# Reading a FeoB minibinder interface, substitution by substitution

The target is the G domain of the Fe(2+) transporter FeoB from Campylobacter jejuni: KIKIALVGQPNVGKSLLINALCKANMKVGNFSGVTIEKASAKTFYKNYEFEVIDLPGTYSLDGYSEEEKITRHFLNQNDYDVIVNVLDATNLERNLILSAELLSLNKKMLLALNMCDEAKKEGIELDTSILSQEFQSQVVEISAKTKENLELLLQKIIILFES

The starting design is an 87-residue minibinder: MTKDEKYKKEMLELLAFARKIKDEKDEKKKEKLKKKFKKESGKLLKRLSKDSGKVALRIFVQLIVLRIYVRKNLVIDELIDRFTKRL

Modelled complex:
Amino acid sequence: KIKIALVGQPNVGKSLLINALCKANMKVGNFSGVTIEKASAKTFYKNYEFEVIDLPGTYSLDGYSEEEKITRHFLNQNDYDVIVNVLDATNLERNLILSAELLSLNKKMLLALNMCDEAKKEGIELDTSILSQEFQSQVVEISAKTKENLELLLQKIIILFES
Amino acid sequence: MTKDEKYKKEMLELLAFARKIKDEKDEKKKEKLKKKFKKESGKLLKRLSKDSGKVALRIFVQLIVLRIYVRKNLVIDELIDRFTKRL
């Protein structure tokens, strides 16, 4: 069983990604002591059960909103195995600020670079090897909309979990 | 001097600045230095954000990480050395 903390800024496609991965197995509740929705879902791939914990969308871990506090508190605990940081490939500067804050936690993490199909249409060329090198993390280009590379994402999560 | 060479020179200066901040023992002086670092690095970051070249992208990513680590007092020599080596 692999527990995934799914982290990203608002509107990066996190909800669409969870639906694409875990369509039939969503659970909804609240984070302890607050009314902010906690969603988790299960999916299975090869011999692994994945539990995907959908954290509130946030722009920073150091903010004062309830969403930021919940996300920071959860991530500082050890109730997950890996962080999957979902980024919007069309707006990297803002997304990478959160990614760098996540990097500073020293937890197992990979970067899921979403909306790569839209980035190509906009003429955005990104050398993912540079991102991977500087973040010392795997980068997987995906599209939650078209379901491109979602199986590869799960494979890379297994590799990260066992490393 | 090419544009890429100018970026690298500016980043090397910021990496040296980050090391100076890491080594500063006086907390009041350290906070003053961190404010200056944030201002100077922000100018370079804005220029890099408008450049699609590979050198600019690498320094842009490095600088985003470095700015966060300076802010949180997480800079160590290994980080500075690793970023320097890849320039």
């Amino acid at each position: 069983k692999i527990k995934i903390a799914l982290v990203g800024q608002p509107n990066v496609g996190k909800s669409l990604l969870i639906n694409a991965l875990c369509k039939a197995n969503m659970k909804v509740g609240n984070f302890s002591g607050v009314t902010i929705e906690k969603a988790s879902a299960k999916t299975f791939y090869k011999n692994y059960e994945f539990e995907v914990i959908d954290l509130p969308g946030t722009y920073s871990l150091d903010g004062y909103s309830e969403e930021e506090k919940i996300t920071r508190h959860f991530l500082n605990q050890n109730d997950y195995d890996v962080i999957v940081n979902v980024l919007d490939a069309t707006n990297l500067e803002r997304n990478l600020i959160l990614s760098a804050e996540l990097l500073s936690l020293n937890k197992k993490m990979l970067l899921a670079l979403n909306m790569c199909d839209e980035a190509k249409k906009e003429g955005i060329e990104l050398d993912t090897s540079i991102l991977s090198q500087e973040f010392q993390s795997q980068v997987v280009e995906i599209s939650a909309k078209t379901k491109e590379n979602l199986e590869l994402l799960l494979q890379k999560i297994i590799i990260l979990f066992e490393s | 001097m090419t544009k890429d060479e100018k970026y690298k020179k500016e980043m090397l200066e910021l990496l040296a600045f980050a090391r100076k901040i890491k080594d500063e023992k006086d907390e009041k002086k350290k906070e003053k230095l961190k404010k200056k670092f944030k201002k100077e690095s922000g100018k370079l970051l804005k220029r890099l954000s408008k450049d699609s070249g590979k050198v600019a992208l690498r320094i842009f990513v490095q600088l985003i990480v470095l700015r966060i680590y300076v802010r949180k007092n997480l800079v160590i020599d290994e980080l500075i050395d690793r970023f320097t080596k890849r320039l």

The site centers on two helical stretches of the target, E93 to S104 and I130 to F135. They present nonpolar side chains, including L96, A100, L103 and F135, among acidic ones such as E93, E101 and E134. Nearby target loops add D62, E125, D127 and Q136. The binder lays helix 3 across this surface, while helix 4 reaches target Q133, E134 and Q136.

All structures and effects here are computed rather than measured, with each outcome drawn from comparing predicted interfaces. Each step starts from the best design so far, and its substitutions are kept only if they improve on it.

## Step 1: R82S

Binder R82, on helix 4, rests against target Q136 and hydrogen-bonds to it. The predicted effect of R82S on binding is strongly detrimental. The binder can no longer be placed reliably, perhaps because serine is too short to secure helix 4 to the target.

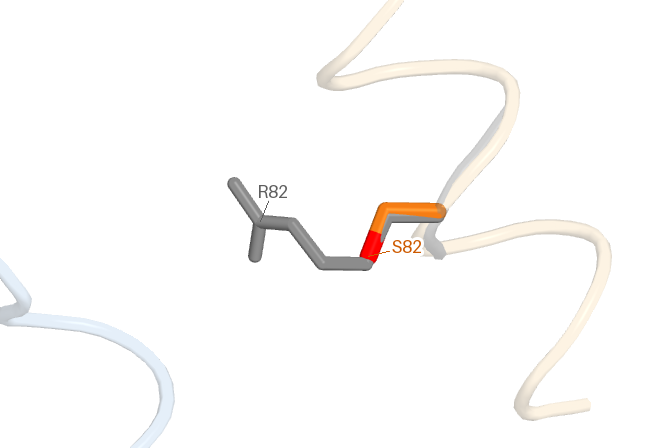
R82S, with the old binder laid onto the new pose and no target residue near enough to draw; close-ups show old side chains in gray, new ones in orange and target residues in blue. The close-ups each come from a single predicted structure, whose polar contacts are dashed; the text counts only contacts that most of the models share.

## Step 2: L57Q

Binder L57, on helix 3, lies against target L126 and I130. Under L57Q, the modelled interface becomes neither stronger nor weaker. Glutamine keeps target L126, gives up I130 and hydrogen-bonds to the backbone of E125 and D127, apparently an even trade.

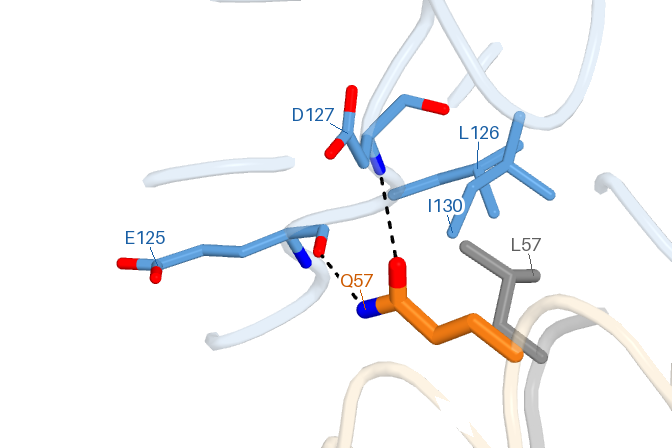
L57Q beside target E125, L126, D127 and I130.

## Step 3: L57Q and R86N

L57Q returns with R86N on helix 4, where arginine touches target Q133, bonds to its backbone and forms a salt bridge with E134. Under the pair, predicted affinity goes up, and both are kept. Q57 behaves as before, while N86 contacts and hydrogen-bonds to target Q133 and E134. Since L57Q alone is neutral, the gain probably depends on R86N, whose compact amide may fit better here.

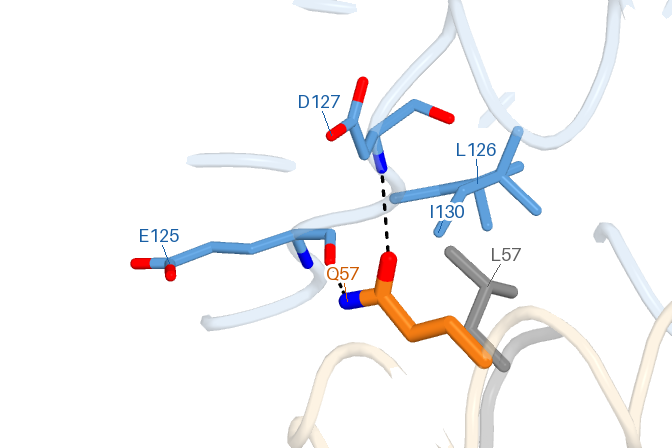
The L57Q half of the pair, with target E125, L126, D127 and I130.

## Step 4: R71K and R82T

Binder R71, on helix 3, makes a salt bridge with target E101, and R82 holds target Q136. The model suggests that R71K with R82T leaves affinity lower than before. Neither replacement maintains a contact. Arginine's reach may matter at both positions, though their shares of the loss cannot be separated.

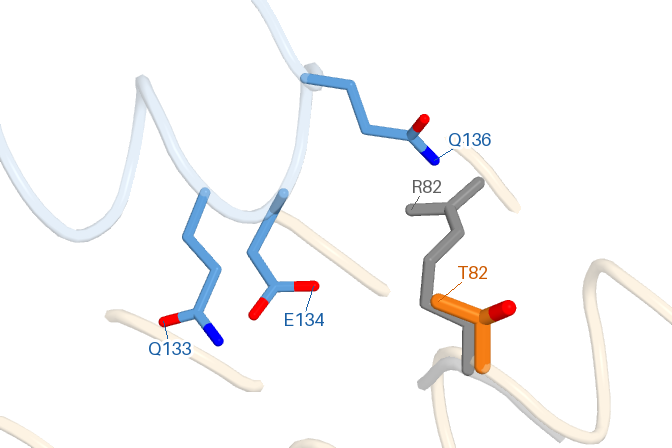
R82T near target Q133, E134 and Q136.

## Step 5: N86D

N86D puts an acid in place of the amide that bonds to target Q133 and E134. The computed effect on binding is very unfavorable. Aspartate sits near the negative charge of target E134, the binder shifts, and its K54 loses a salt bridge to target D127. As the side chain's size hardly changes, repulsion is the likely cause.

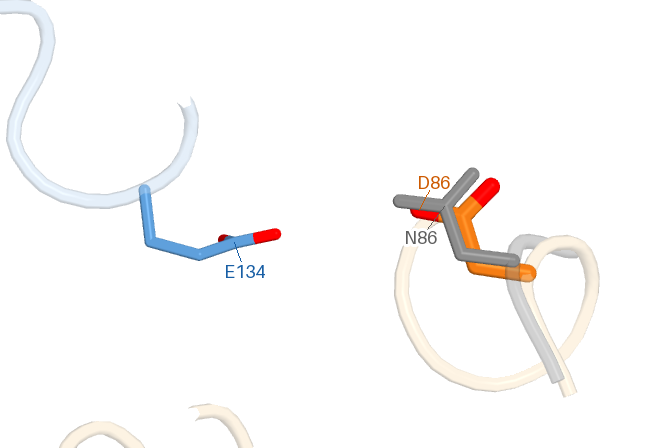
N86D and target E134, with the old binder laid onto the new pose.

## Step 6: L45Y

Binder L45, on helix 2, only grazes target E93. Under L45Y, the interface is expected to become weaker. Tyrosine presses against target E93, but the binder moves and its K54 and Q57 let go of target D127. The larger ring seems to gain its contact at the expense of others.

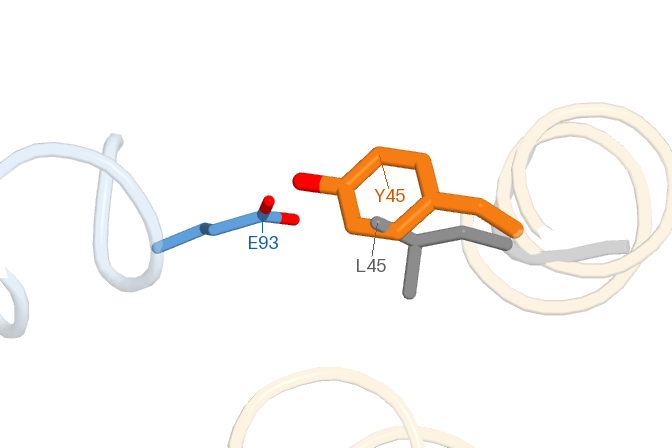
L45Y and target E93, with the old binder overlaid on the new pose.

## Step 7: F60H and V61W

On helix 3, binder F60 leans on target E93, and V61 on target E134 and F135. Under F60H and V61W, predicted affinity drops sharply. No dependable binding arrangement emerges. Tryptophan may be too bulky for valine's space, but histidine could also contribute.

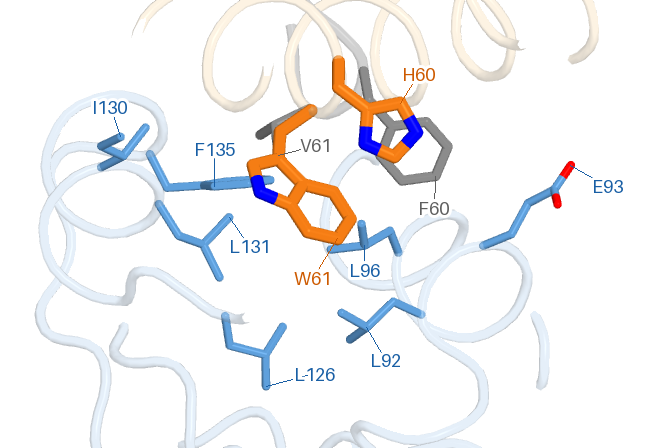
F60H and V61W among target residues including E93, L96, L131 and F135.

## Step 8: N86K

N86K replaces the amide bonded to target Q133 and E134 with a long, positive side chain. The model leaves affinity about where it was. Lysine bonds only to the backbone of target Q133, while binder V65 and Y69 pick up target L103. It forms no salt bridge with target E134, so opposite charge alone appears to offer little.

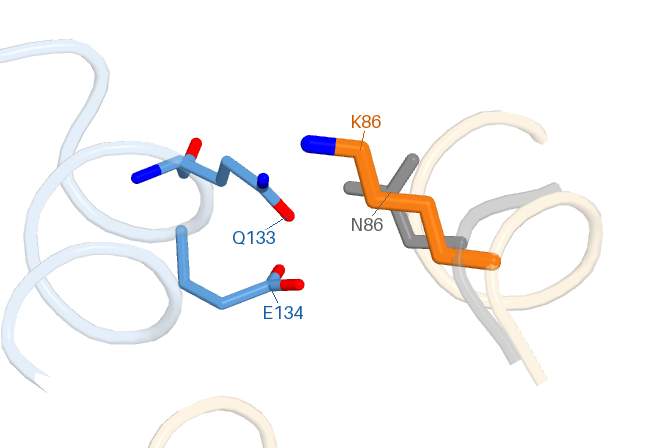
N86K beside target Q133 and E134.

## Step 9: N86H

The same asparagine, still bonded to target Q133 and E134, now becomes histidine. The predicted effect of N86H on binding is favorable, and it is carried forward. Histidine keeps the same partners and kinds of contact. Its ring may fit them more snugly, though the contacts alone do not explain the gain.

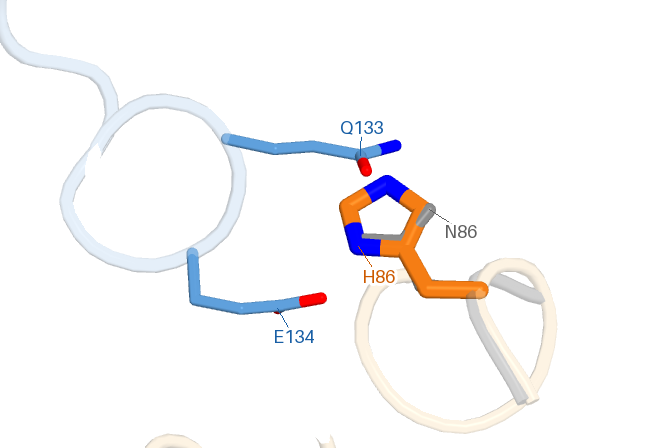
N86H beside target Q133 and E134.

## Step 10: Y69Q and E78T

Binder Y69, on helix 3, sits against target S104 and bonds to its backbone, while E78, on helix 4, just brushes target Q136. Under Y69Q and E78T, the modelled interface becomes much weaker. Q69 bonds instead to the backbone of target A100, T78 has no lasting contact, and binder H86 loses target Q133. Removing the aromatic ring is the likelier cause, but neither substitution is tested alone.

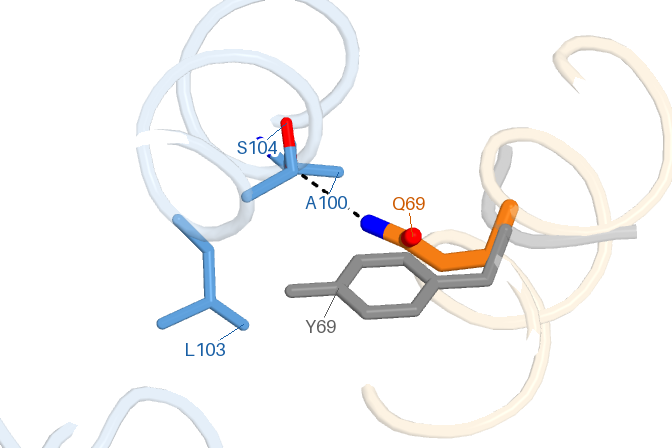
Y69Q with target A100, L103 and S104.

## Step 11: Q62M and H86D

Binder Q62, on helix 3, and H86 both hydrogen-bond to target E134, and H86 also to Q133. Under Q62M and H86D, computed affinity goes down. The pose shifts, with methionine touching target I130 and aspartate finding no steady partner. Both substitutions remove a hydrogen-bond donor from target E134, which plausibly explains the loss.

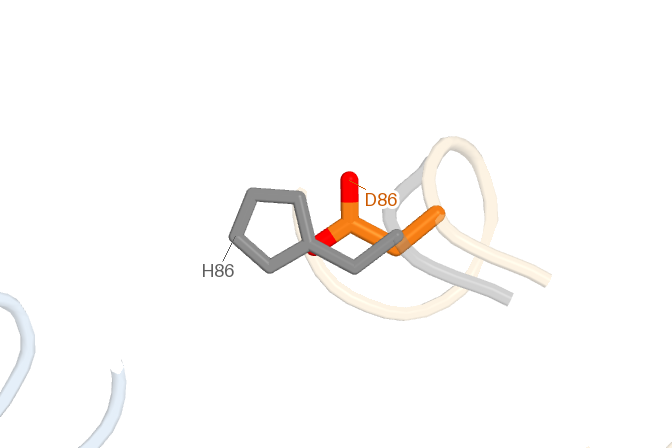
H86D, with the old binder laid onto the new pose and no target residue near enough to draw.

## Step 12: V65I

Binder V65, on helix 3, nestles against target L103 and F135. The model suggests that V65I leaves affinity higher than before, so it joins the best design so far. Isoleucine keeps those contacts and also reaches target E134. Its extra carbon probably fills spare room while preserving valine's branched, nonpolar character.

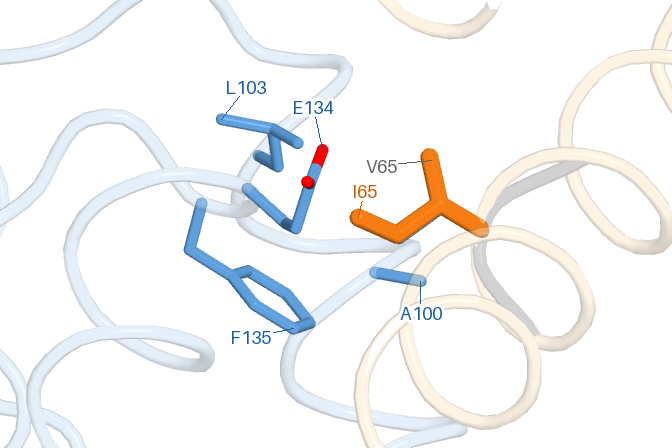
V65I among target A100, L103, E134 and F135.

## Step 13: I64R

Neighboring binder I64 contacts target E93 and L96. The predicted effect of I64R on binding is severely detrimental. The binder's position becomes uncertain. Although target E93 offers an opposite charge, a long, charged side chain probably fits poorly against the nonpolar L96.

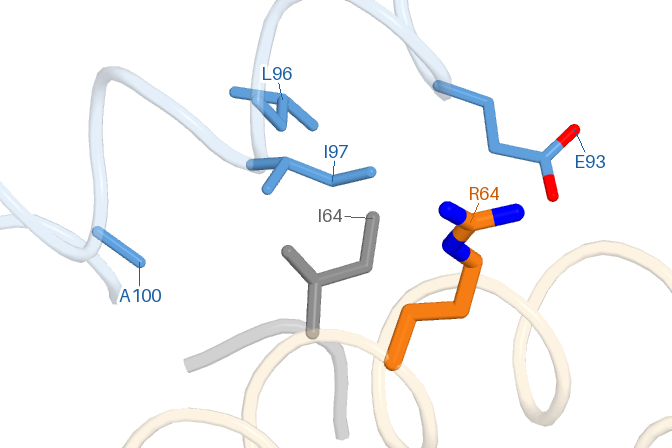
I64R with target E93, L96, I97 and A100.

## Step 14: F60Y

F60Y adds a hydroxyl to the binder ring that rests on target E93. The interface is predicted to stay about as strong. Tyrosine keeps that contact and adds a hydrogen bond, while binder V61 loses target L131. The new bond may do little more than replace bonds to water.

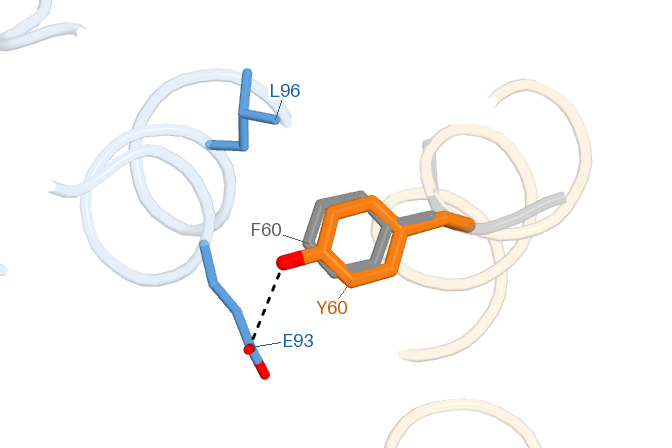
F60Y beside target E93 and L96.

## Step 15: S52R and K54D

Binder S52, in a loop, skims target E125, and K54, on helix 3, forms a salt bridge with target D127. Under S52R and K54D, expected affinity falls steeply. The binder adopts a different pose, in which R52 pairs with target E125 and D54 holds nothing steadily. Reversing the charge near target D127 is a plausible cause, though arginine may also pull the binder out of place.

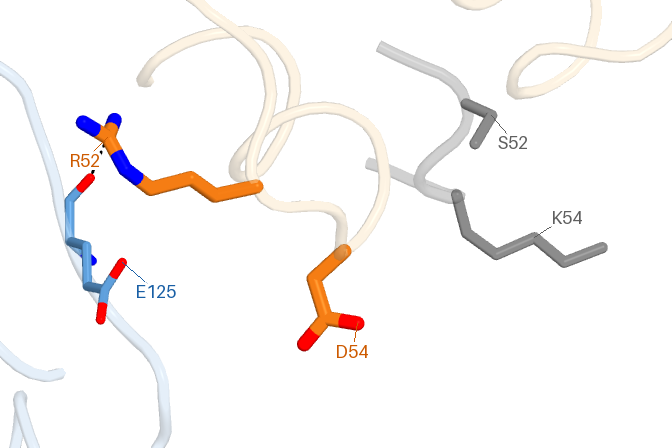
S52R and K54D with target E125, the old binder overlaid on the new pose.

## Step 16: I68V and K72I

On helix 3, binder I68 touches target A100 and E101, and K72 makes a salt bridge with target D62. The model suggests that I68V with K72I leaves affinity essentially unchanged. Valine keeps its predecessor's contacts and adds target I97, while I72 scarcely reaches target D62 and S104. Either the salt bridge contributes little or the new packing offsets its loss.

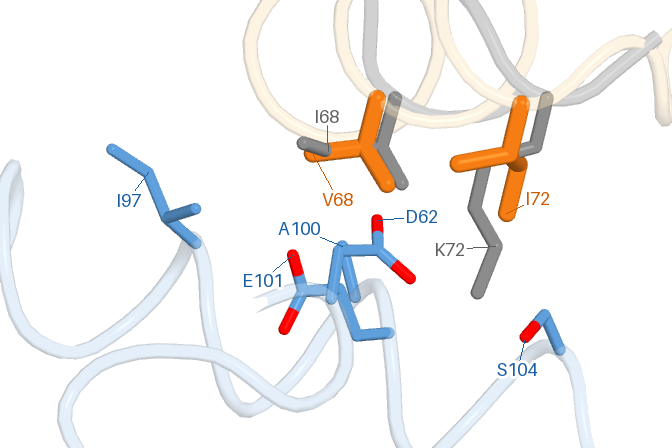
I68V and K72I with target D62, I97, A100, E101 and S104.

## Step 17: I64D

I64D places an acid where isoleucine meets target E93 and L96. Its computed effect on binding is strongly unfavorable. Aspartate retains only the contact with target L96. Since either charge fares badly here, the position probably needs a nonpolar side chain.

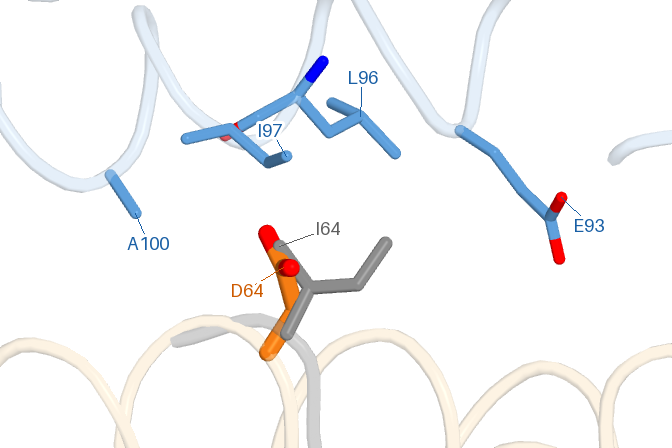
I64D with target E93, L96, I97 and A100.

## Step 18: H86D

H86D, now on its own, removes the ring bonded to target Q133 and E134. The modelled interface becomes weaker. Aspartate still bonds to target Q133 but lies near the like charge of E134, and binder K54 loses target D127. As in step 5, repulsion seems to disturb even distant contacts.

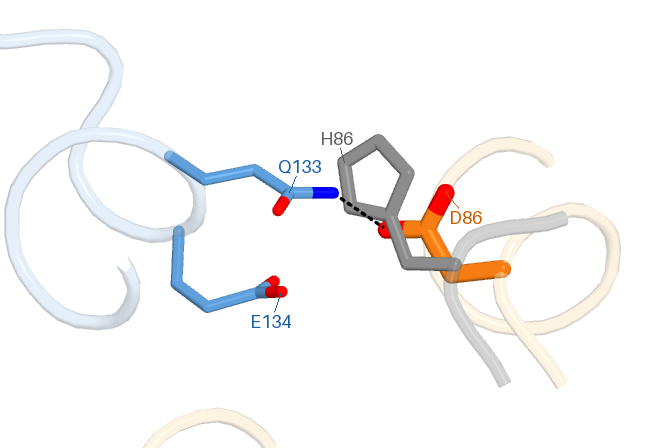
H86D beside target Q133 and E134.

## The design with L57Q, V65I and R86H

The best design overall carries L57Q, V65I and R86H, the last reached by way of asparagine. It is predicted to bind far better than the start, with a confidently modelled interface.

Its sequence is: MTKDEKYKKEMLELLAFARKIKDEKDEKKKEKLKKKFKKESGKLLKRLSKDSGKVAQRIFVQLIILRIYVRKNLVIDELIDRFTKHL

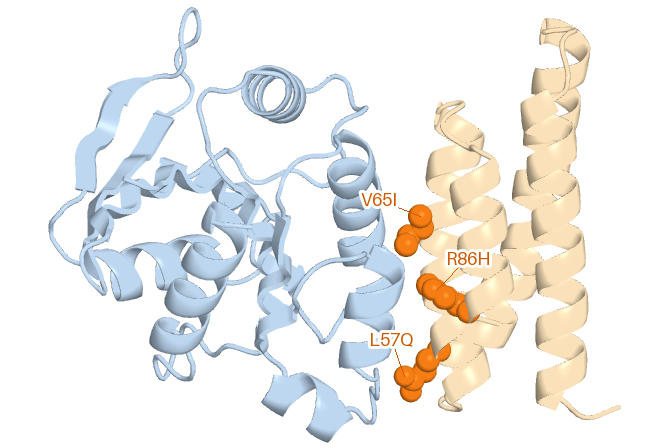
The final complex, with the target pale blue, the binder pale orange and side chains that differ from the start as orange spheres.

## What this target wants from a binder

The predictions favor a closely fitted, largely nonpolar face on binder helix 3. It consists of a ring at 60 (phenylalanine or tyrosine), branched side chains at 61, 64, 65 and 68, and probably tyrosine at 69. Isoleucine does better than valine at 65.

Around that face, they favor positive and hydrogen-bonding side chains: K54 toward target D127, R71 toward target D62 and E101, R82 toward target Q136, and Q62 toward target E134. Apart from R82, that evidence comes from paired substitutions. Binder position 86 does best with histidine, which bonds to target Q133 and E134, while position 57 accepts leucine or glutamine.

They argue against charge at binder position 64, aspartate at 86, a short side chain at 82 and tyrosine at 45, and less certainly against an acid at 54 or great bulk at 61. A new contact is unlikely to help if it moves helix 3 away from those it already makes.